Scientist: The target is a lipocalin-like protein from Algoriphagus, with the sequence MRFIGIMILVLFVLSSCDREDDLPFELTAEGLVGTWEQYQYRGSTGIEKFETEYESTGKTITFFSDGEWESVDFFECDEGEYSVTDQILTMIFQCDDPVKTQLFRLKREKDQLIISPSCFEGCFYVFKKI
The starting nanobody, numbered straight along its chain, is QVQLQESGGGLVQPGGSLRLSCIASGRTFLIQDMGWFRQVPGKERTFVSGISGAIGLTYYVNSVKGRFTISRDRAKNTVYLQMNSLKPEDTAVYYCAAIVAPGWGTYWGQGTQVTVSS

Here is the predicted structure of the unmutated complex.
């Protein structure tokens, strides 16, 4: 993990750029519309936390304005319907009979969307809009 | 509302293999995640492996990576833990667990004993 070098650079940036790149999206169905690529996974084994390298994965989720979604290489079922209420993303997976429903917590870190399914130890999928 | 039943535990020699199974019944369409924990007498229950319900992403505690493989049969609501290259420190009661929405509660099976001893 390259935290020392990054921390030094962050300190220099914080003194000069605290407001200029803040173009957030809202954690609503409307704010999610578009295509998002996974850039990182953050996890835990209870005591130990870990993160993957921050990099393009080619794994995407697209949220459409009509309440449908599609994915590439992220979900086993690649299509369905979604809604957002109180920063909870509800996704219906159309490939299953009966259909399955999954709930995800949403969080924003600057321009990054974090989607968190329920996991025993914490699972955080970090996305950037493309 | 969700019941979990483990099977496949037993006694094996170091280097051996076992395959655990966990079948879920009841309101299984609400299951968000399934996985395995283990407990050694006198210690707290610890995470071993999980598989994300919709994503199918598998994840493991470091001590079992490369030796244990979690998998599932979605149609049968069954999760498996293939345990290879078993070591004496893998000796524990293994519990199947499921996270169920809404409420995010965890449901547990009764446990199955795995003993690795010569």
């Amino acid at each position: 993990m390259r935290f020392i070098g990054i921390m030094i650079l962050v300190l220099f940036v914080l003194s000069s750029c605290d407001r200029e790149d803040d173009l957030p999206f809202e954690l609503t169905a409307e704010g999610l519309v578009g295509t998002w690529e996974q850039y990182q996974y953050r996890g835990s084994t209870g005591i130990e936390k870990f993160e993957t390298e921050y990099e393009s994965t080619g794994k995407t989720i697209t949220f459409f304005s009509d309440g449908e979604w599609e994915s590439v290489d992220f979900f086993e079922c690649d299509e369905g319907e979604y809604s957002v209420t109180d920063q909870i993303l509800t996704m219906i997976f159309q490939c299953d009979d009966p259909v399955k429903t999954q709930l995800f917590r949403l969080k924003r870190e600057k321009d990054q969307l974090i989607i968190s399914p329920s996991c025993f130890e914490g699972c955080f999928y970090v996305f950037k809009k493309i | 509302q969700v019941q979990l039943q483990e099977s496949g535990g037993g006694l094996v020699q170091p280097g051996g293999s076992l395959r655990l199974s966990c079948i879920a019944s009841g309101r299984t369409f609400l299951i968000q995640d399934m996985g395995w924990f283990r407990q050694v007498p006198g210690k707290e229950r610890t995470f071993v492996s999980g598989i994300s319900g919709a994503i199918g992403l598998t994840y493991y505690v470091n001590s079992v990576k490369g030796r244990f493989t979690i998998s599932r049969d979605r149609a049968k609501n069954t999760v498996y833990l293939q345990m290879n290259s078993l070591k004496p420190e893998d000796t524990a009661v293994y519990y199947c667990a499921a996270i169920v929405a809404p409420g995010w509660g965890t449901y547990w099976g009764q446990g199955t004993q795995v003993t690795v001893s010569s």

Colleague: All the structures and outcomes here are computed predictions, not laboratory measurements.

Scientist: What does A to V at position 97 do? That CDR3 alanine rests against the target's F120.

Colleague: Computed binding drops sharply, and no reliable complex emerges. There is probably too little room for a branched side chain. The starting design remains the baseline.

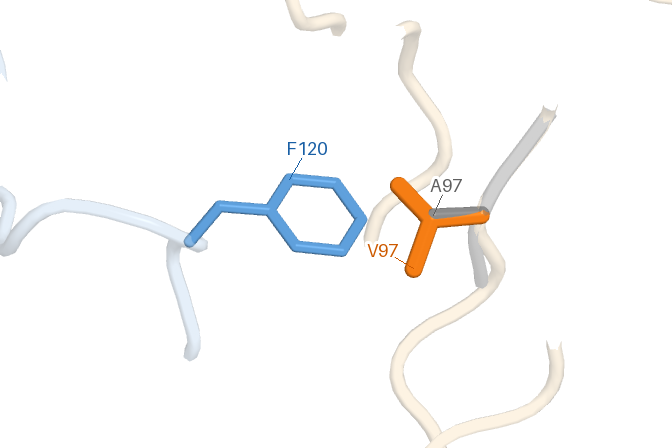
A to V at position 97, overlaid on the earlier pose near F120, with the old side chain gray, the new one orange and target residues blue. Here and below, any dashes link polar atoms that lie close in one sampled model; a bond that most other predictions lack is treated as absent in the text.

Scientist: What about F to S at position 29 with I to V at position 55? In CDR1, F29 grazes the target's T101; in CDR2, I55 lies against its F74, F75 and Y125.

Colleague: Predicted affinity is higher, so both carry forward. S29 forms a backbone-to-backbone hydrogen bond with T101, V55 keeps the aromatic contacts, and the binder's D33 bonds to the target's F120 backbone. Less bulk may allow a closer approach, but neither mutation can be credited alone.

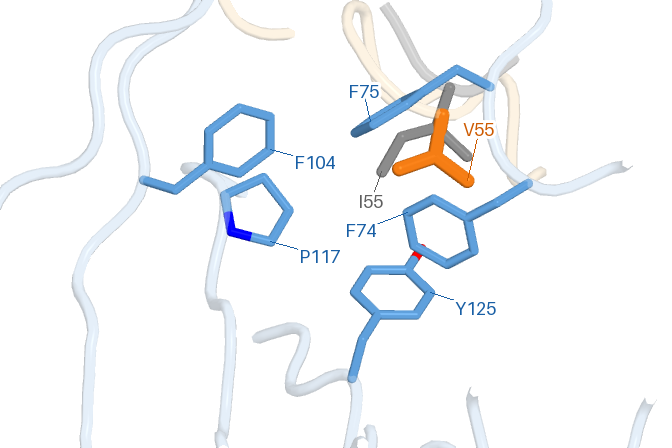
I to V at position 55, with target F74, F75, F104, P117 and Y125.

Scientist: And S to A at position 29, where serine makes that bond to the target's T101?

Colleague: Computed binding is essentially unchanged, and the baseline keeps serine. Alanine makes the same backbone bond, so the hydroxyl seems dispensable.

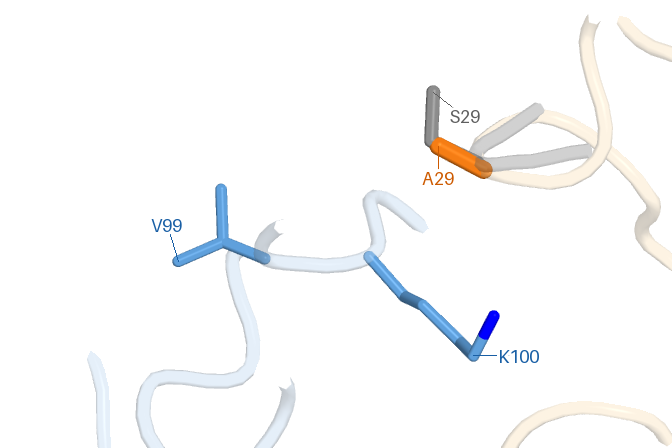
S to A at position 29, with target V99 and K100.

Scientist: CDR1's I31 hydrogen-bonds through its backbone to the target's Q102. How does I to Q at position 31 fare?

Colleague: It is computed to be strongly unfavorable, with no dependable binding arrangement. A backbone bond doesn't explain that; perhaps a nonpolar side chain helps shape the loop.

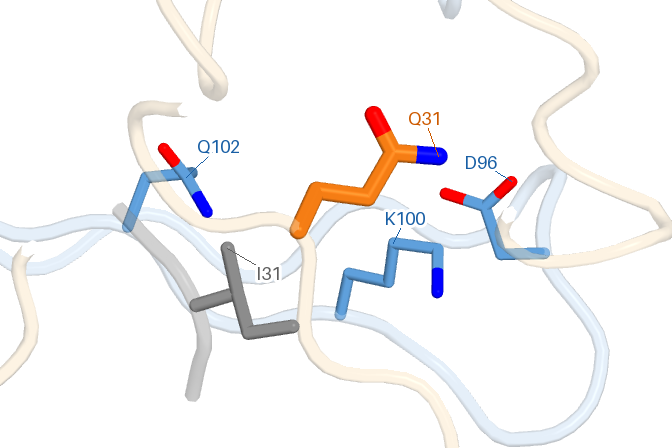
I to Q at position 31, overlaid on the earlier pose near target D96, K100 and Q102.

Scientist: Take G to K at position 56, in CDR2. Glycine only brushes the target's E76.

Colleague: Computed binding goes up, and K56 joins the baseline. Lysine lies against E76, and the binder's A54 gains a backbone bond with that residue, although the A54 bond to Q102 and the D33 bond to F120 disappear. A long, positive side chain plausibly suits this acidic loop.

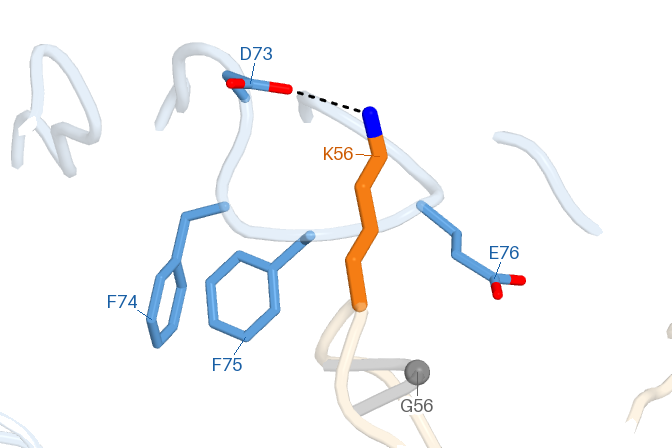
G to K at position 56, with target D73, F74, F75 and E76.

Scientist: What about D to W at position 33? This CDR1 aspartate now touches the target's C119.

Colleague: Predicted affinity is lower. Tryptophan still meets C119, but the binder's F47 loses the target's E121, and its Y59 loses both packing and a hydrogen bond with F120. The large ring may displace that target loop.

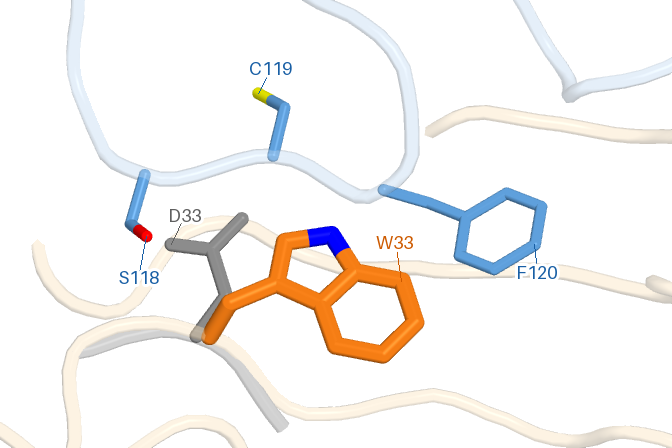
D to W at position 33, with target S118, C119 and F120.

Scientist: Suppose we make A to M at position 97, where alanine meets the target's F120.

Colleague: Computed binding falls steeply, without a credible complex. Flexible methionine fares like branched valine, suggesting that size is the problem.

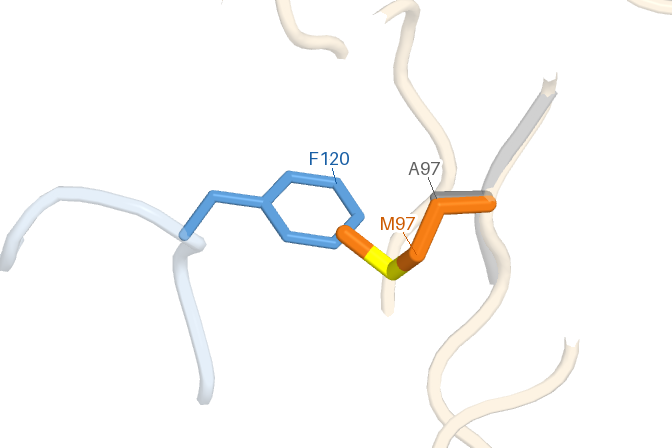
A to M at position 97, overlaid on the earlier pose near target F120.

Scientist: How about I to L at position 31, whose backbone bonds to the target's Q102?

Colleague: Predicted affinity holds about level, so isoleucine stays. Leucine preserves the bond. Set beside glutamine, this suggests that nonpolar character matters more than exact shape.

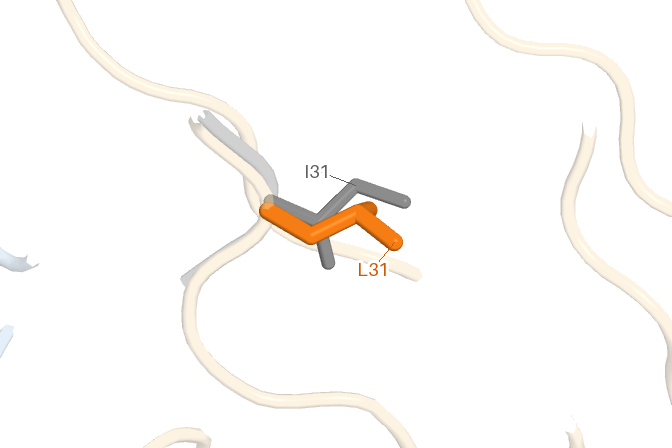
I to L at position 31, with no target residue close enough to draw.

Scientist: And D to L at position 33, replacing the aspartate against the target's C119?

Colleague: That is computed to be unfavorable. The nanobody docks differently, with leucine against the target's Y41 and F50. Both hydrophobic replacements fall short, so a small polar residue may fit the baseline arrangement better.

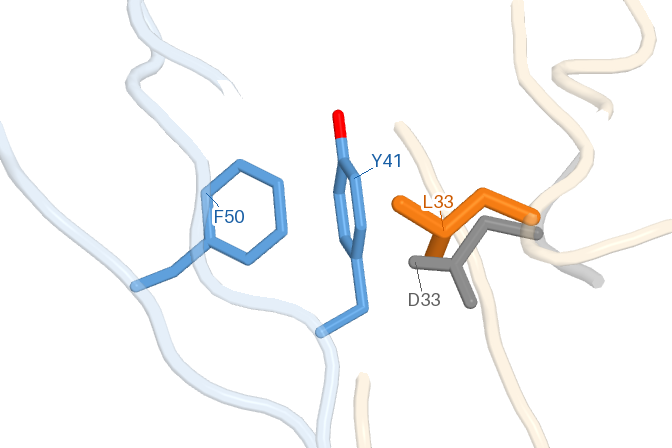
D to L at position 33, with the old binder overlaid on the new pose near target Y41 and F50.

Scientist: CDR1's Q32 lies against the target's Q102 and hydrogen-bonds to the backbone of T101 and L103. What does Q to T at position 32 do?

Colleague: Predicted affinity is much lower. Threonine still touches Q102 but makes neither bond. The binder's S29 and L30 also lose the target's T101, and I31 loses its bond to Q102. Glutamine's long amide probably anchors CDR1 along this strand.

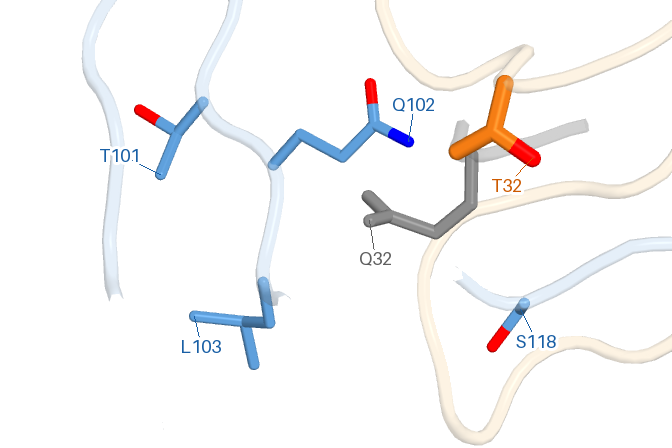
Q to T at position 32, with target T101, Q102, L103 and S118.

Scientist: Consider Q to N at position 32 with G to I at position 35. Glutamine holds that strand, while the CDR1 glycine just skims the target's F120.

Colleague: The pair is computed to be highly unfavorable, leaving no trustworthy docking. Asparagine may be too short, or isoleucine may crowd F120; their effects can't be separated.

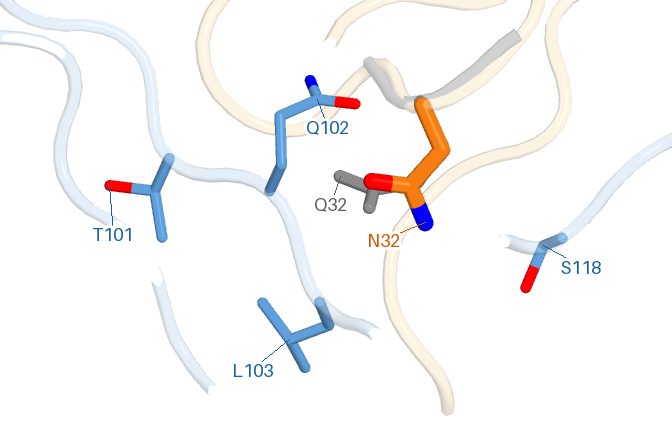
Q to N at position 32, overlaid on the earlier pose near target T101, Q102, L103 and S118.

Scientist: What of A to D at position 98, a CDR3 residue in faint contact with the target's F120?

Colleague: Computed binding goes down. Aspartate finds no consistent partner, and CDR1 shifts: L30 and I31 gain contacts with the target's L103, K100 and T101, but I31 and Q32 lose Q102, and Q32 loses its T101 bond. The charge may disturb the neighboring loop indirectly.

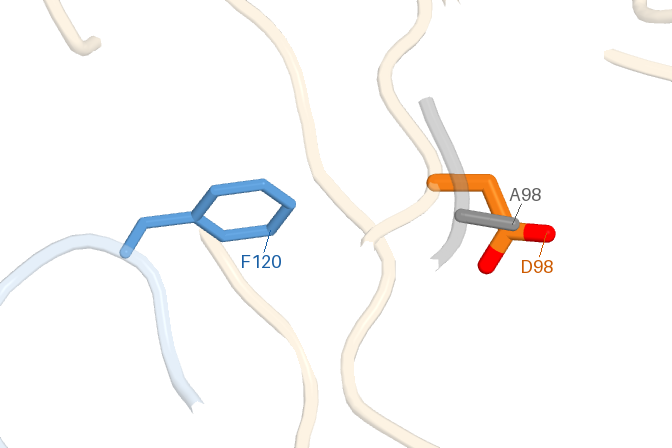
A to D at position 98, with target F120.

Scientist: CDR2's Y59 contacts the target's C119 and F120 and bonds to the F120 backbone. What happens with Y to D at position 59?

Colleague: This lowers predicted affinity. Aspartate only grazes the target's S44, T45 and E121. It probably lacks tyrosine's reach and packing surface, and E121 may repel it.

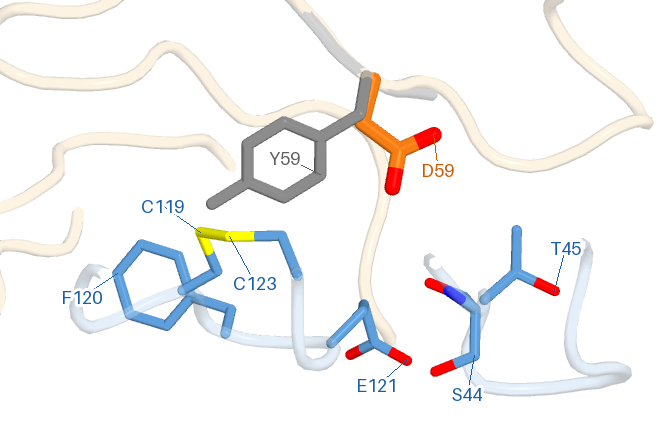
Y to D at position 59, with target S44, T45, C119, F120, E121 and C123.

Scientist: And A to G at position 54? This CDR2 alanine touches the target's F75, F93 and Q102, with a backbone bond to E76.

Colleague: It is computed to be favorable and enters the baseline. Glycine keeps the E76 bond and restores one to Q102, despite losing the packing and the salt bridge between the binder's R74 and E76. Its flexibility may position the backbone better.

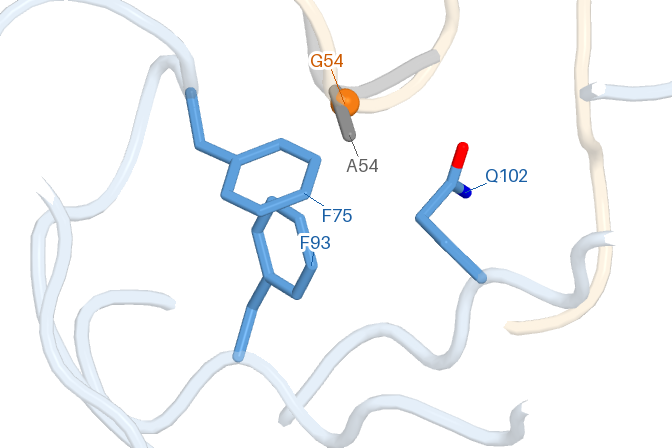
A to G at position 54, with target F75, F93 and Q102.

Scientist: How does W to F at position 104 fare? The CDR3 tryptophan sits against the target's L103 and S118.

Colleague: Predicted affinity plunges, and no convincing complex forms. Aromaticity alone seems insufficient; tryptophan's larger surface or its ring NH may be needed.

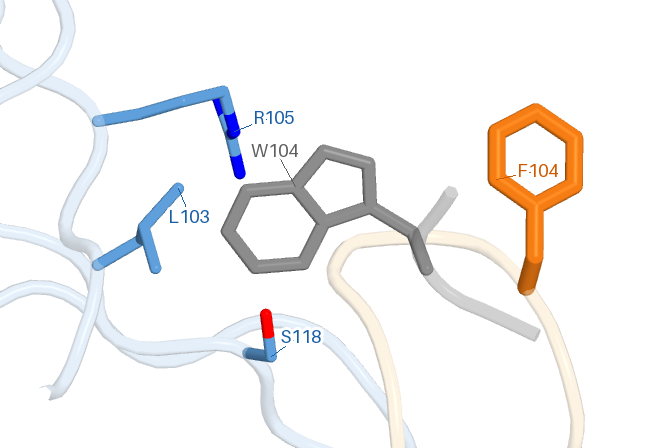
W to F at position 104, with target L103, R105 and S118.

Scientist: What about G to Q at position 53 with G to D at position 54? In CDR2, G53 brushes the target's Q102, while G54's backbone bonds to E76 and Q102.

Colleague: Computed binding goes far down, with no reliable placement. Added side chains may crowd the turn, or aspartate may repel E76, but neither mutation is isolated.

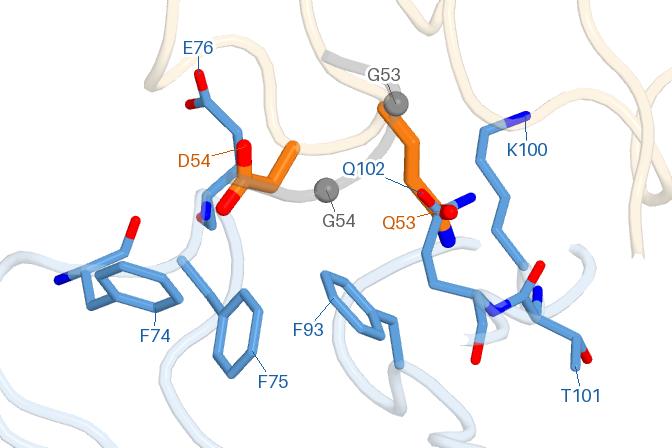
G to Q at position 53 and G to D at position 54, overlaid on the earlier pose near target F75, E76, F93 and Q102.

Scientist: And S to N at position 52, where the CDR2 serine has no lasting target contact?

Colleague: Predicted affinity rises, making this the baseline. Asparagine bonds to the target's S118 backbone, probably thanks to its longer reach. The binder's D33 now touches S118 and regains its F120 bond, and V55 meets the target's P117, though L57 loses Y125.

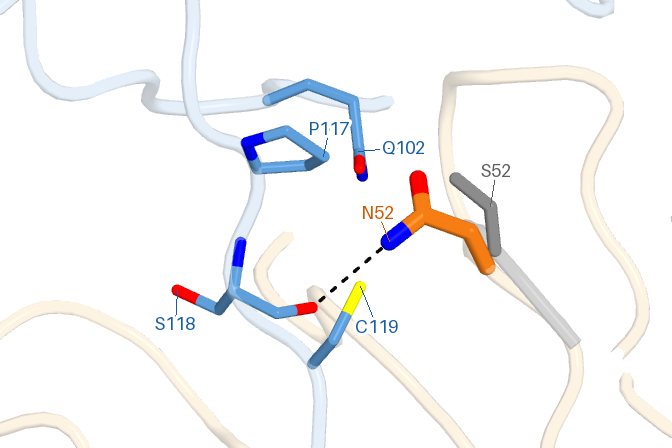
S to N at position 52, with target Q102, P117, S118 and C119.

Scientist: Which design is best overall?

Colleague: That one, carrying S29, N52, G54, V55 and K56. Its predicted affinity is far above the start's, and its interface is modelled with confidence. Its sequence is QVQLQESGGGLVQPGGSLRLSCIASGRTSLIQDMGWFRQVPGKERTFVSGINGGVKLTYYVNSVKGRFTISRDRAKNTVYLQMNSLKPEDTAVYYCAAIVAPGWGTYWGQGTQVTVSS

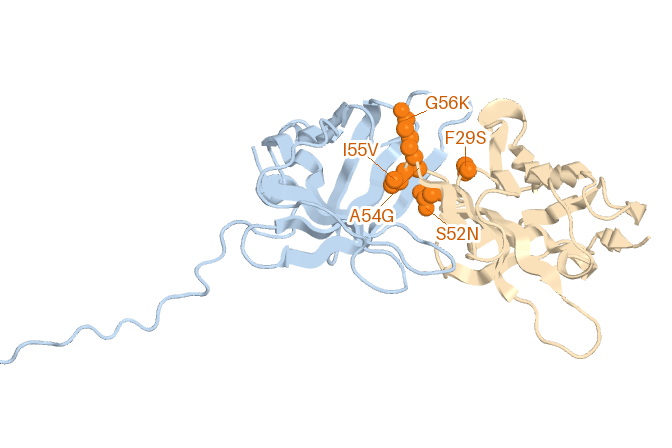
The final complex, with the target pale blue, the binder pale orange and side chains that differ from the start as orange spheres.

Scientist: So what does this target want from a binder?

Colleague: Along the target's T101 to L103 strand, the predictions favor the binder's Q32 for its long amide, a nonpolar residue at 31, a small one at 29, and W104 against L103 and S118.

Around the target's S118 to E121 loop, they favor the binder's polar N52 and D33, aromatic Y59 and small A97. The binder's F37, F47 and I99 also surround F120, though they go untested.

At the target's D73 to E76 loop, they favor a flexible glycine at binder position 54, a hydrophobic residue at 55, and K56, which forms a salt bridge with D73 in the final model.

They disfavor extra bulk at binder position 97, large hydrophobic residues at 33, glutamine at 31, aspartate at 59 or 98, shrinking Q32 or W104, and replacing both glycines at 53 and 54 with larger polar residues.